# Design review: an Fv against a Rho-binding antiterminator

One glutamate gives this site its character. It sits where the two antibody chains meet the target, and in the starting design both lay against it: hydrophobic residues from one side, a tyrosine and an arginine from the other. Around it are a strand edge rich in backbone hydrogen-bonding partners, a small alanine, and several arginines.

The target is the Rho-binding antiterminator from a Gemmatimonadota bacterium, and the binder is an antibody Fv (VH and VL). Every structure and every verdict on binding below was computed, not measured. Residues are numbered sequentially along each chain as shown, not by an antibody scheme.

Target: MPGSDMPGNDKTDEYQPIACSFHDRLEAAAVTRTECELVYRGSDGAQATEVLRIADVFSRDGAEYITNDAGEQIRLDRIISLDGVALPPD

Starting design, the first reference: VH: QVQLVESGGGSVQPGRSLRLSCEASGFTISDYFMHWVRQPPGKGLEWVSSINPKGGNTAYADSVKGRFTISRDNARNSLYLQMNSLRLEDTAFYYCAKMSVDIGDPRAGAQYWGQGTLVTVSS VL: QSVLTQPPSASGTPGQRVTISCSGSSSNSDLSNIYWYQQLPGTAPKLLIYRNSYRASGVPDRFSGSRSGTSASLAISGLRSEDEADYYCAASRLGEVGRWVFGTGTKVTVL

Predicted complex (target, then binder):
Amino acid sequence: MPGSDMPGNDKTDEYQPIACSFHDRLEAAAVTRTECELVYRGSDGAQATEVLRIADVFSRDGAEYITNDAGEQIRLDRIISLDGVALPPD
Amino acid sequence: QVQLVESGGGSVQPGRSLRLSCEASGFTISDYFMHWVRQPPGKGLEWVSSINPKGGNTAYADSVKGRFTISRDNARNSLYLQMNSLRLEDTAFYYCAKMSVDIGDPRAGAQYWGQGTLVTVSS
Amino acid sequence: QSVLTQPPSASGTPGQRVTISCSGSSSNSDLSNIYWYQQLPGTAPKLLIYRNSYRASGVPDRFSGSRSGTSASLAISGLRSEDEADYYCAASRLGEVGRWVFGTGTKVTVL
Repeated sequence: MPGSDMPGNDKTDEYQPIACSFHDRLEAAAVTRTECELVYRGSDGAQATEVLRIADVFSRDGAEYITNDAGEQIRLDRIISLDGVALPPD
Repeated sequence: QVQLVESGGGSVQPGRSLRLSCEASGFTISDYFMHWVRQPPGKGLEWVSSINPKGGNTAYADSVKGRFTISRDNARNSLYLQMNSLRLEDTAFYYCAKMSVDIGDPRAGAQYWGQGTLVTVSS
Repeated sequence: QSVLTQPPSASGTPGQRVTISCSGSSSNSDLSNIYWYQQLPGTAPKLLIYRNSYRASGVPDRFSGSRSGTSASLAISGLRSEDEADYYCAASRLGEVGRWVFGTGTKVTVL
């Protein structure tokens, strides 16, 4: 998809479910309320890093999300790593 | 069209109670933290309370803790604030808000606010 | 007990750059990312900046935010008469689910 897809992939991607083992890691962090370092793909495609506590893991419109204490949400397939543990490859 | 409409404000004497309602349309509140924020006339904004999507986790400003109760009815797409033991300093416009944002989405800055309902506490 | 302190007022002439500070006064490792709001007279607050520096949808690029430690700043470049409003910073607290604090507020006057 070379032409229009290079700069214009700011339309919503279809959600790609993540590995169950990583999902379990996120849910465990939510239950224990531990401070986590989350690395994720930001809206501009660049890596962003955040220190947070996961307040909930939930589904919306066929996609899965985490929320932090501020109620900020991120879709799980945008996550790169949690506490240095990378999201498994496809 | 997203809309949040507050109701239930009015004038009451100190020590009395009021219940505020907020009805949402154009989005489903069950997905989001919801908030009450107040503003005394001519003064600054003060966060009052928040509630998580499922309703099991609530937070309150110290000035209202023990007197105010936030609740939600996701089936009715509605948010509530029960205000007991009202004091003069509770006089304010009360806003219903969705302050949750989706990080990593280019449109993630969308918040929704109602226009407020006035609560006046006076003797 | 965190307080987000802002100057009570700021002013400029059309075309100038105005900056508004937002400073935490307590242990600042507990504060989350900074949000900025504009409130025109008689209206609800409108989100300008979320997470320190990201502009909300529809906000002109002459509004920008930055953060260094416990201090944050909102800048309005190319000041216009319609920018005359009250401005608030806000943050939530790490470890306290759903808890927020608003700054003391700044009235911007366009001269």

The glutamate is target E72. In the starting design VH V101 and I103 and VL Y35 and R51 all contacted it, and R51 also formed a salt bridge with it. Nearby, VH Y32 lay against target R60 and Q73, while CDR-L3 ran along target D69 and A70.

## The strand edge and the A70 surface

The first step made the edit VH I103→L, in CDR-H3. I103 lay against target Y40, E72 and I74, and its backbone hydrogen-bonded with that of Q73. The I103→L change was predicted to be roughly neutral for binding, so the reference stayed as it was. L103 kept all of those contacts and added a backbone bond with S43. The two side chains are similar in size and greasiness, which probably explains the small effect.

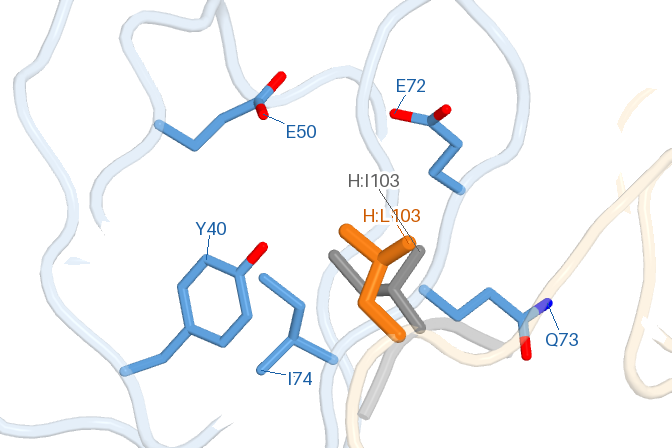
Close-up of VH I103→L, with the old side chain in gray, the new one in orange, and target residues Y40, E50, E72, Q73 and I74 in blue. The close-ups each come from a single predicted structure, whose polar contacts are dashed; some don't hold up in repeat predictions, and the text doesn't count them.

The next step was VL W100→R, in CDR-L3. W100 rested its broad ring system on target A70. With W100→R, the binder was expected to bind less tightly, and the edit was dropped. The model could not place R100 reliably, so its contacts are unknown. A likely reason is that a charged, flexible chain replaced an aromatic surface suited to a small nonpolar neighbor.

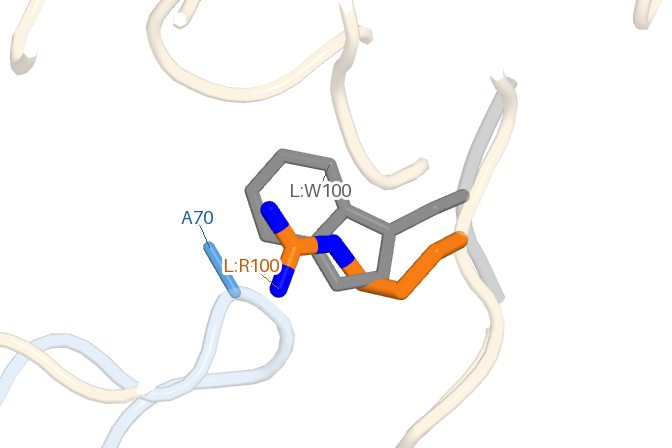
Close-up of VL W100→R beside target A70.

VH D105→L followed, again in CDR-H3. D105 made only slight contact with target S43 and R78. For binding to the target, D105→L was predicted to be about inconsequential, and the reference did not change. L105 lay against R75 and R78, and VL Y54 reached D44, but V101 lost its contact with E72 and P106 its contact with S43. These gains and losses may have roughly canceled.

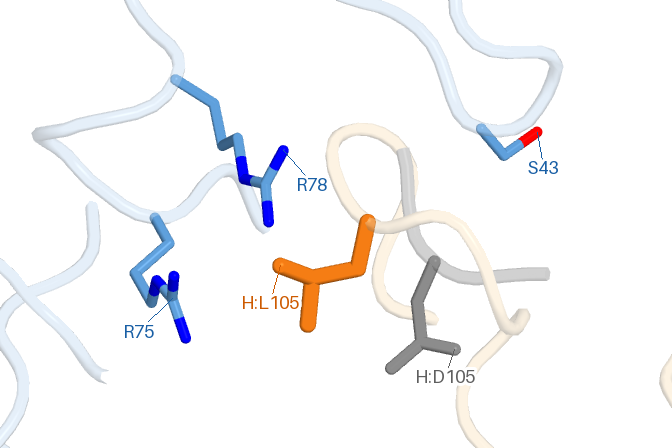
Close-up of VH D105→L near target S43, R75 and R78.

## The R60 corner and CDR-L1 at E72

This step joined two VH edits, K54→N + D102→H. K54, in CDR-H2, had no lasting contact with the target; D102, in CDR-H3, formed a salt bridge with target R60. In silico, the affinity of the K54→N + D102→H variant declined far below that of the reference, which was kept. Neither new residue was placed with confidence. Losing a negative charge opposite R60 may have contributed, but the edits were never tested apart.

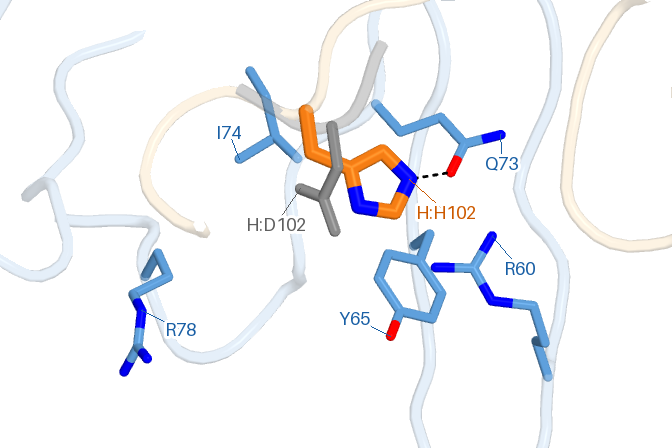
Close-up of VH D102→H with target R60, Y65, Q73, I74 and R78.

In CDR-L1, the edit was VL Y35→S. Y35 both hydrogen-bonded to target E72 and lay against it. The Y35→S change was predicted to hurt binding, and it was not kept. The position of S35 was uncertain in the model. Serine still carries a hydroxyl but is much smaller and has no ring, so lost contact surface is the likely cause.

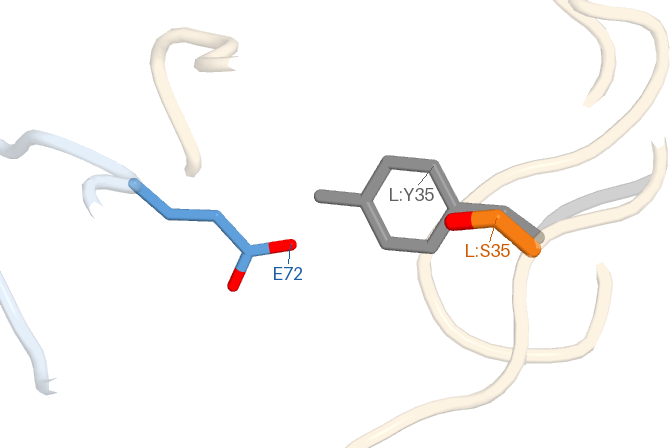
Close-up of VL Y35→S at target E72.

Two positions away, the edit was VL N33→Y. N33 only grazed target E50 and E72. With N33→Y, the binder was expected to bind about as tightly as before, so the reference stood. Y33 still only grazed E50. Elsewhere, VH K54 gained a salt bridge with D56 while V101 lost its contact with E72. The added ring found little to rest on, which probably explains the flat result.

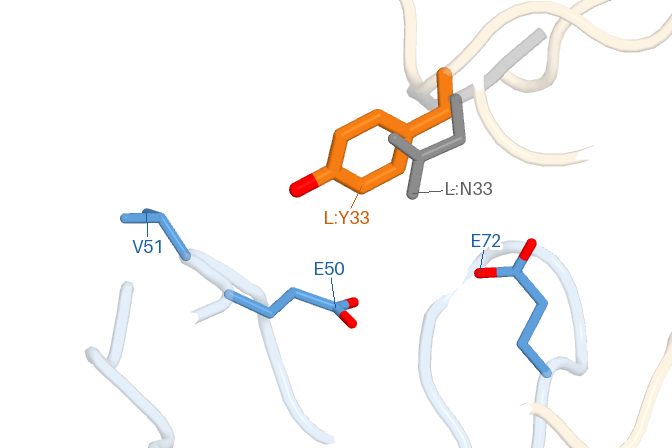
Close-up of VL N33→Y near target E50, V51 and E72.

## CDR-L3 along D69, and the CDR-H3 turn

VL G98→P came next. The backbone of G98 hydrogen-bonded with the backbone of target D69. For binding to the target, G98→P was predicted to be severely harmful, and it was discarded. P98 had no dependable position in the model. Proline is far more rigid than glycine, so it probably disturbed a stretch that meets the target through its backbone.

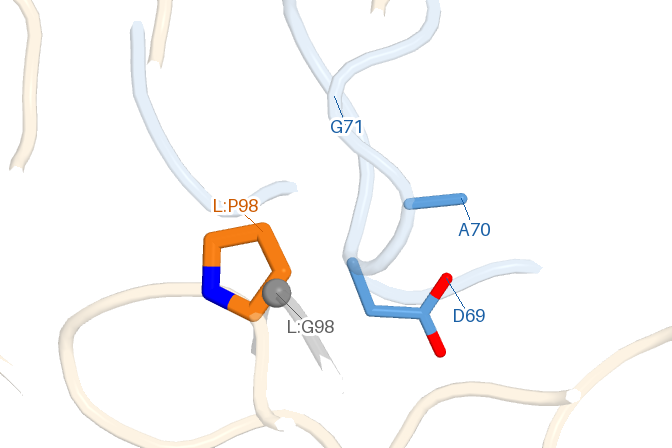
Close-up of VL G98→P with target D69, A70 and G71.

In the same loop, the edit was VL S92→I. S92 sat against target A70. In silico, the S92→I variant's affinity declined relative to the reference, which was retained. The model gave no trustworthy placement for I92. Isoleucine is bulkier than serine and lacks its polarity, and either difference could have counted against it.

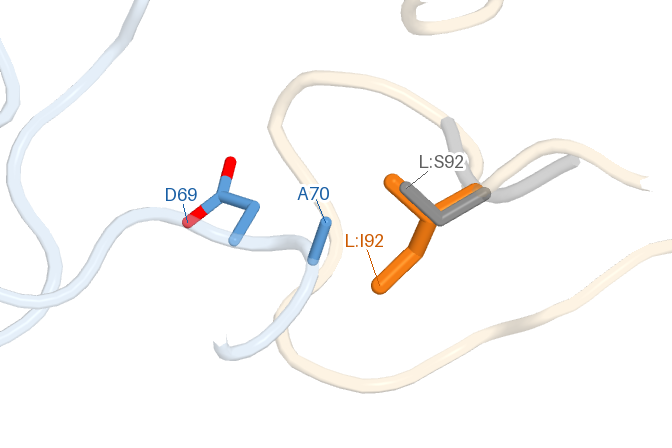
Close-up of VL S92→I with target D69 and A70.

Back in CDR-H3, the edit was VH G104→A. G104 had no side chain to offer, but its backbone hydrogen-bonded to target R78. The G104→A change was predicted to help binding, and the variant became the new reference. A104 touched Y40, I74 and R78, and its backbone now bonded to S43 instead. I103 gained contact with Q73 and D105 with S43. In exchange, the D102 salt bridge with R60 disappeared, as did P106's contact with S43 and Y35's packing against E72. The likeliest gain is the small nonpolar surface of the added methyl group.

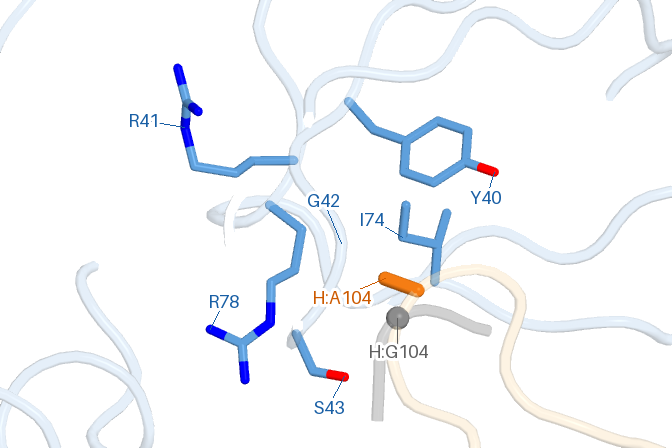
Close-up of VH G104→A with target Y40, R41, G42, S43, I74 and R78.

## Y32, the turn again, and W100

With A104 in place, the next edit was VH Y32→E, in CDR-H1. Y32 lay against target R60 and Q73. With Y32→E, the binder was expected to bind less tightly, and the edit was rejected. E32 did form a salt bridge with R60, but the contact with Q73 was gone. The new charge pair apparently did not repay the loss of the aromatic ring.

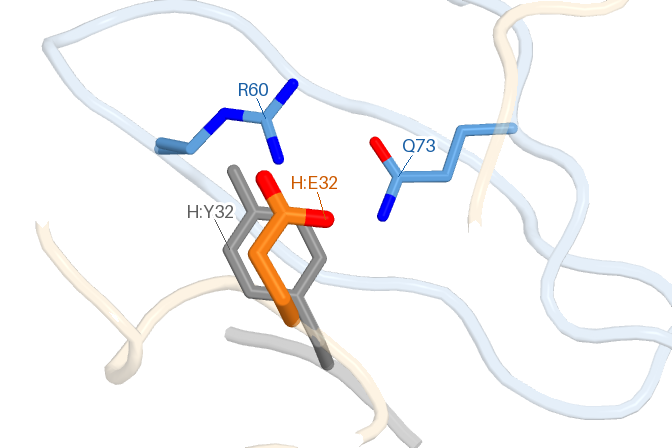
Close-up of VH Y32→E with target R60 and Q73.

The turn was then revisited with VH A104→T. A104 touched Y40, I74 and R78 and bonded to S43 through its backbone. For binding to the target, A104→T was predicted to be close to inconsequential, so A104 remained in the reference. T104 kept the same three neighbors, and its side chain hydrogen-bonded to the backbone of R75. I103 took over a backbone bond with S43 and Y35 again lay against E72, but V101 lost E72, I103 lost Q73 and D105 lost S43. The gains and losses plausibly offset one another.

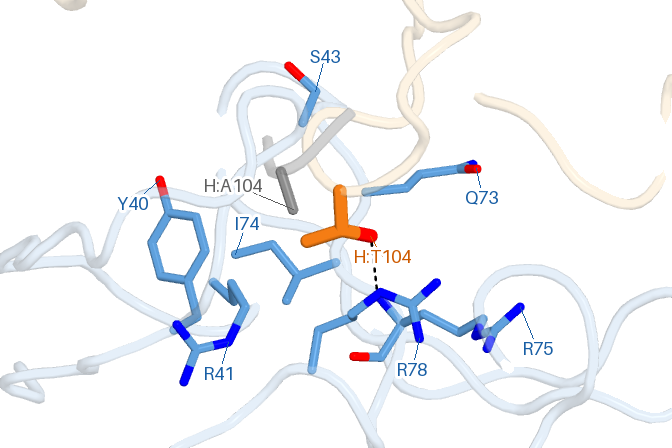
Close-up of VH A104→T with target Y40, R41, S43, Q73, I74, R75 and R78.

VL W100→M returned to the surface at A70, where W100 still rested. In silico, the W100→M variant's affinity declined sharply relative to the reference, which was kept. M100 held no lasting contact with the target, and VH I103 lost its contact with Q73. Methionine is nonpolar, like tryptophan, but narrower and not aromatic. Together with the arginine result, this suggests that the broad ring matters here.

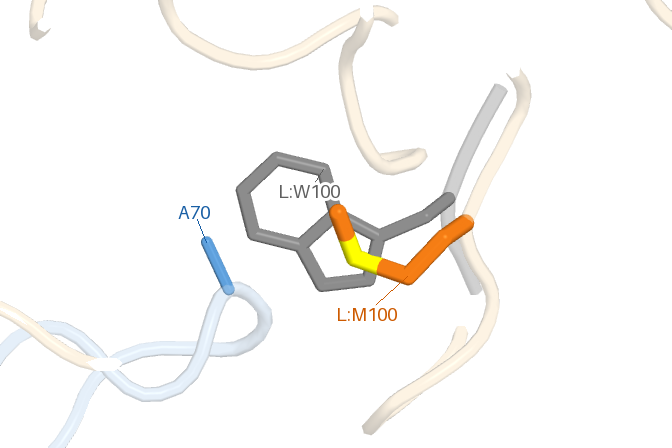
Close-up of VL W100→M beside target A70.

## S100 beside G71, and S92 beside A70

VH S100→K changed a CDR-H3 residue whose side chain hydrogen-bonded to the backbone of target G71. The S100→K change was predicted to hurt binding badly, and it went no further. K100 could not be positioned with any certainty. Lysine is much longer than serine and carries a charge, so it may not have fitted where a small side chain had been.

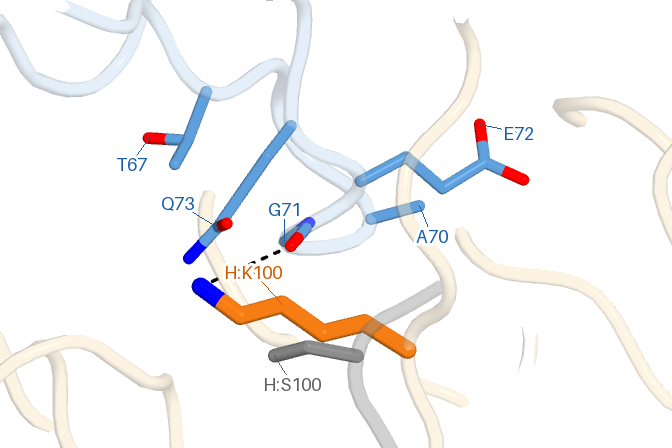
Close-up of VH S100→K with target T67, A70, G71, E72 and Q73.

The next edit, VL S92→D, tested a second replacement for the serine at A70. With S92→D, the binder was expected to bind less tightly, and S92 was retained. D92 still touched A70. VH D105 gained a salt bridge with R78 and VL R51 gained contact with E50, while V101 lost E72, I103 lost Q73 and A104 lost I74. Since isoleucine also fell short, a small, uncharged residue may suit this spot best.

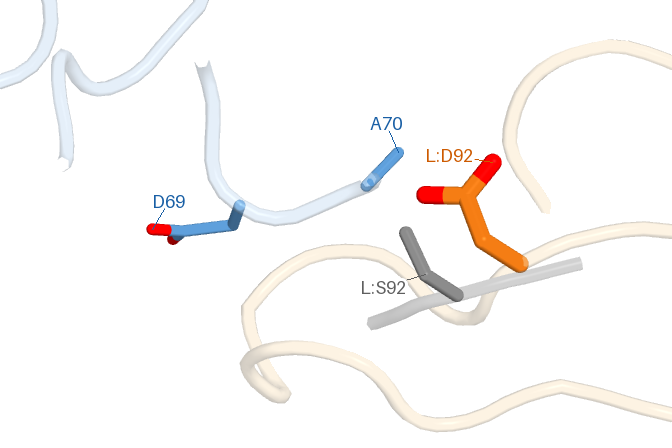
Close-up of VL S92→D with target D69 and A70.

VH S100→L then put a nonpolar side chain where S100 had bonded to G71. For binding to the target, S100→L was predicted to be harmful, and the reference was left alone. The binder shifted on the target. L100 lay against G71, F33 reached T67, and D102 regained its salt bridge with R60 and bonded to S43 through its backbone. Y32 lost Q73, however, and V101 lost both its contact with E72 and its backbone bond with Q73. As with lysine, the larger side chain was probably hard to accommodate.

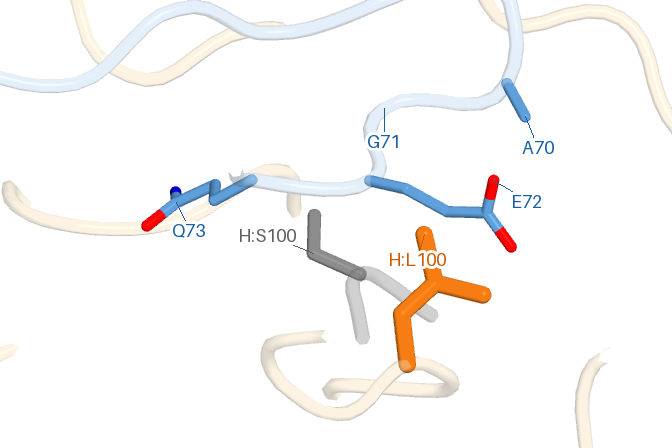
Close-up of VH S100→L with target A70, G71, E72 and Q73.

## CDR-H1 and CDR-H2 across R60 and D56

Two VH edits came together in this step, D31→G + M99→H. D31, in CDR-H1, lay against target R60 and bonded to Q73 through its backbone; M99, in CDR-H3, had no lasting contact. In silico, the D31→G + M99→H variant's affinity improved over the reference, and both edits were carried forward. The binder shifted again. The backbone of G31 bonded to R60, and H99 lightly met G71. In CDR-H2, N52 hydrogen-bonded to D56, and P53 reached D56 and F58. Y32's contact with Q73, S100's bond to G71 and I103's contact with I74 were lost. The new CDR-H2 contacts may explain the gain, but the credit cannot be divided between the two edits.

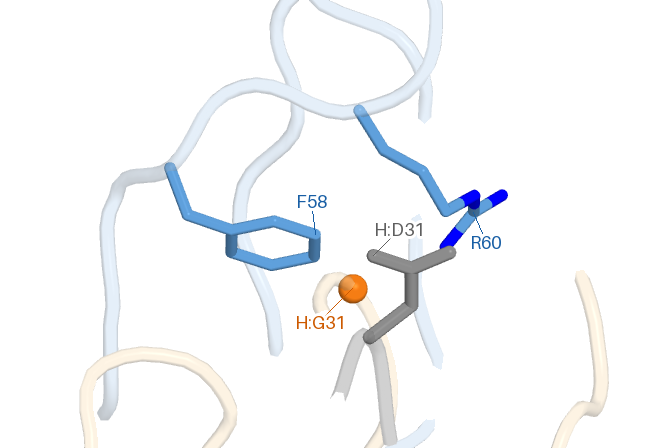
Close-up of VH D31→G with target F58 and R60.

Another pair followed, VH Y32→F + VL G95→V. Y32 now hydrogen-bonded to target R60 as well as lying against it, and G95's backbone bonded to D69. The Y32→F + G95→V change was predicted to hurt binding badly, and neither edit was kept. F32 lay against R60 and Q73, and VH K54 gained a salt bridge with D56. V95 only brushed R53, and the backbone bonds from both position 95 and E96 to D69 were gone. Those losses, along with the missing tyrosine hydroxyl, are plausible causes, but the pair does not separate them.

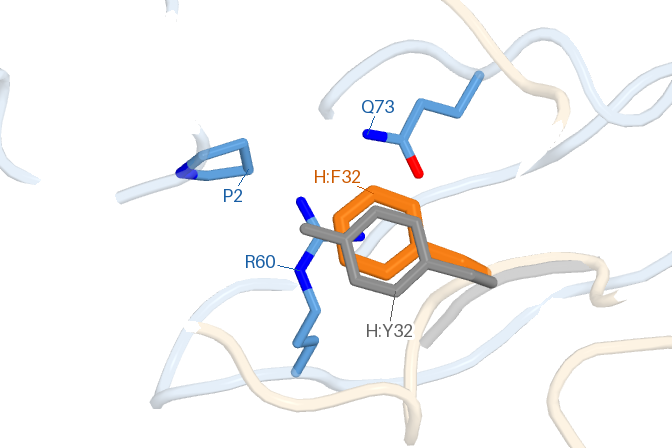
Close-up of VH Y32→F with target P2, R60 and Q73.

The following step was VH P53→T, in CDR-H2. P53 lay against target D56 and F58. With P53→T, the binder was expected to bind more tightly, and the edit was adopted. T53 kept both neighbors and hydrogen-bonded to D56 through its side chain and its backbone. G31 regained a backbone bond to Q73, F33 reached A70 and I103 met I74 again, while K54 lost its contacts with D56 and V57. The hydroxyl that threonine brings, and proline lacks, probably helped beside an acidic residue.

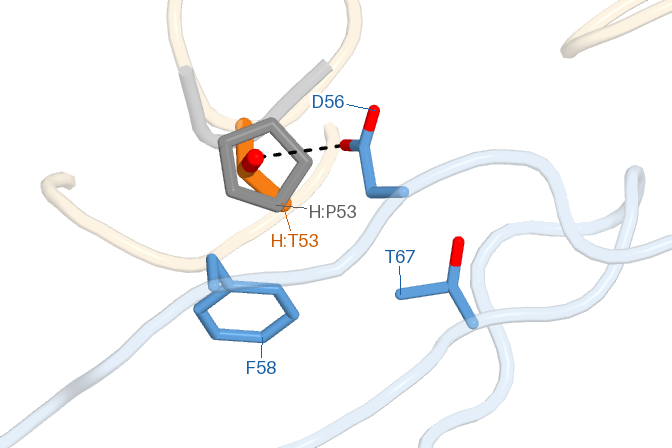
Close-up of VH P53→T with target D56, F58 and T67.

## The final design

That variant was the best of the series, predicted to bind far better than the starting design. It carries four VH edits, D31→G, P53→T, M99→H and G104→A, and its VL is unchanged.

Final design: VH: QVQLVESGGGSVQPGRSLRLSCEASGFTISGYFMHWVRQPPGKGLEWVSSINTKGGNTAYADSVKGRFTISRDNARNSLYLQMNSLRLEDTAFYYCAKHSVDIADPRAGAQYWGQGTLVTVSS VL: QSVLTQPPSASGTPGQRVTISCSGSSSNSDLSNIYWYQQLPGTAPKLLIYRNSYRASGVPDRFSGSRSGTSASLAISGLRSEDEADYYCAASRLGEVGRWVFGTGTKVTVL

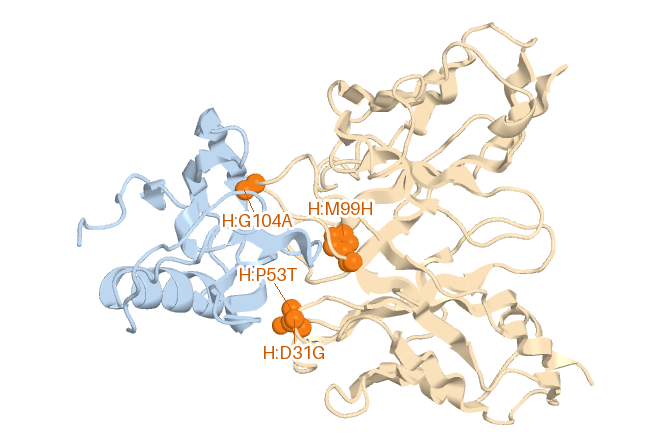
The whole final complex, with the target in pale blue, the binder in pale orange, and the side chains that differ from the starting design as orange spheres.

## What this target wants from a binder

The predictions favor a broad aromatic residue at VL 100, against A70; neither a charged nor a slim nonpolar replacement sufficed. Beside it, VL 92 favors a small, uncharged side chain such as serine. At E72, VL 35 favors tyrosine over serine, and R51 supplied a fitting positive charge, though it was never varied.

Along D69, CDR-L3 works through its backbone. The predictions favor keeping glycine at VL 98 and avoiding proline there. Glycine at VL 95 also looks worth keeping, but its only test was paired with a VH edit.

In VH, position 32 favors tyrosine over glutamate at R60 and Q73; the case against phenylalanine is less certain because of that same pairing. Position 100 favors serine over larger residues, charged or nonpolar. Position 104 favors a small side chain near Y40 and S43: alanine improved on glycine, and threonine did about as well as alanine. Position 53 favors threonine, which can hydrogen-bond to D56 while touching F58.

Some points remain open. Glycine at VH 31 and histidine at VH 99 helped as a pair. Replacing K54 and D102 together was costly, yet the D102 salt bridge with R60 was absent from better designs, so that bridge does not look essential. Leucine at VH 103 or 105 and tyrosine at VL 33 made little difference in the starting design, which leaves some room for variation there.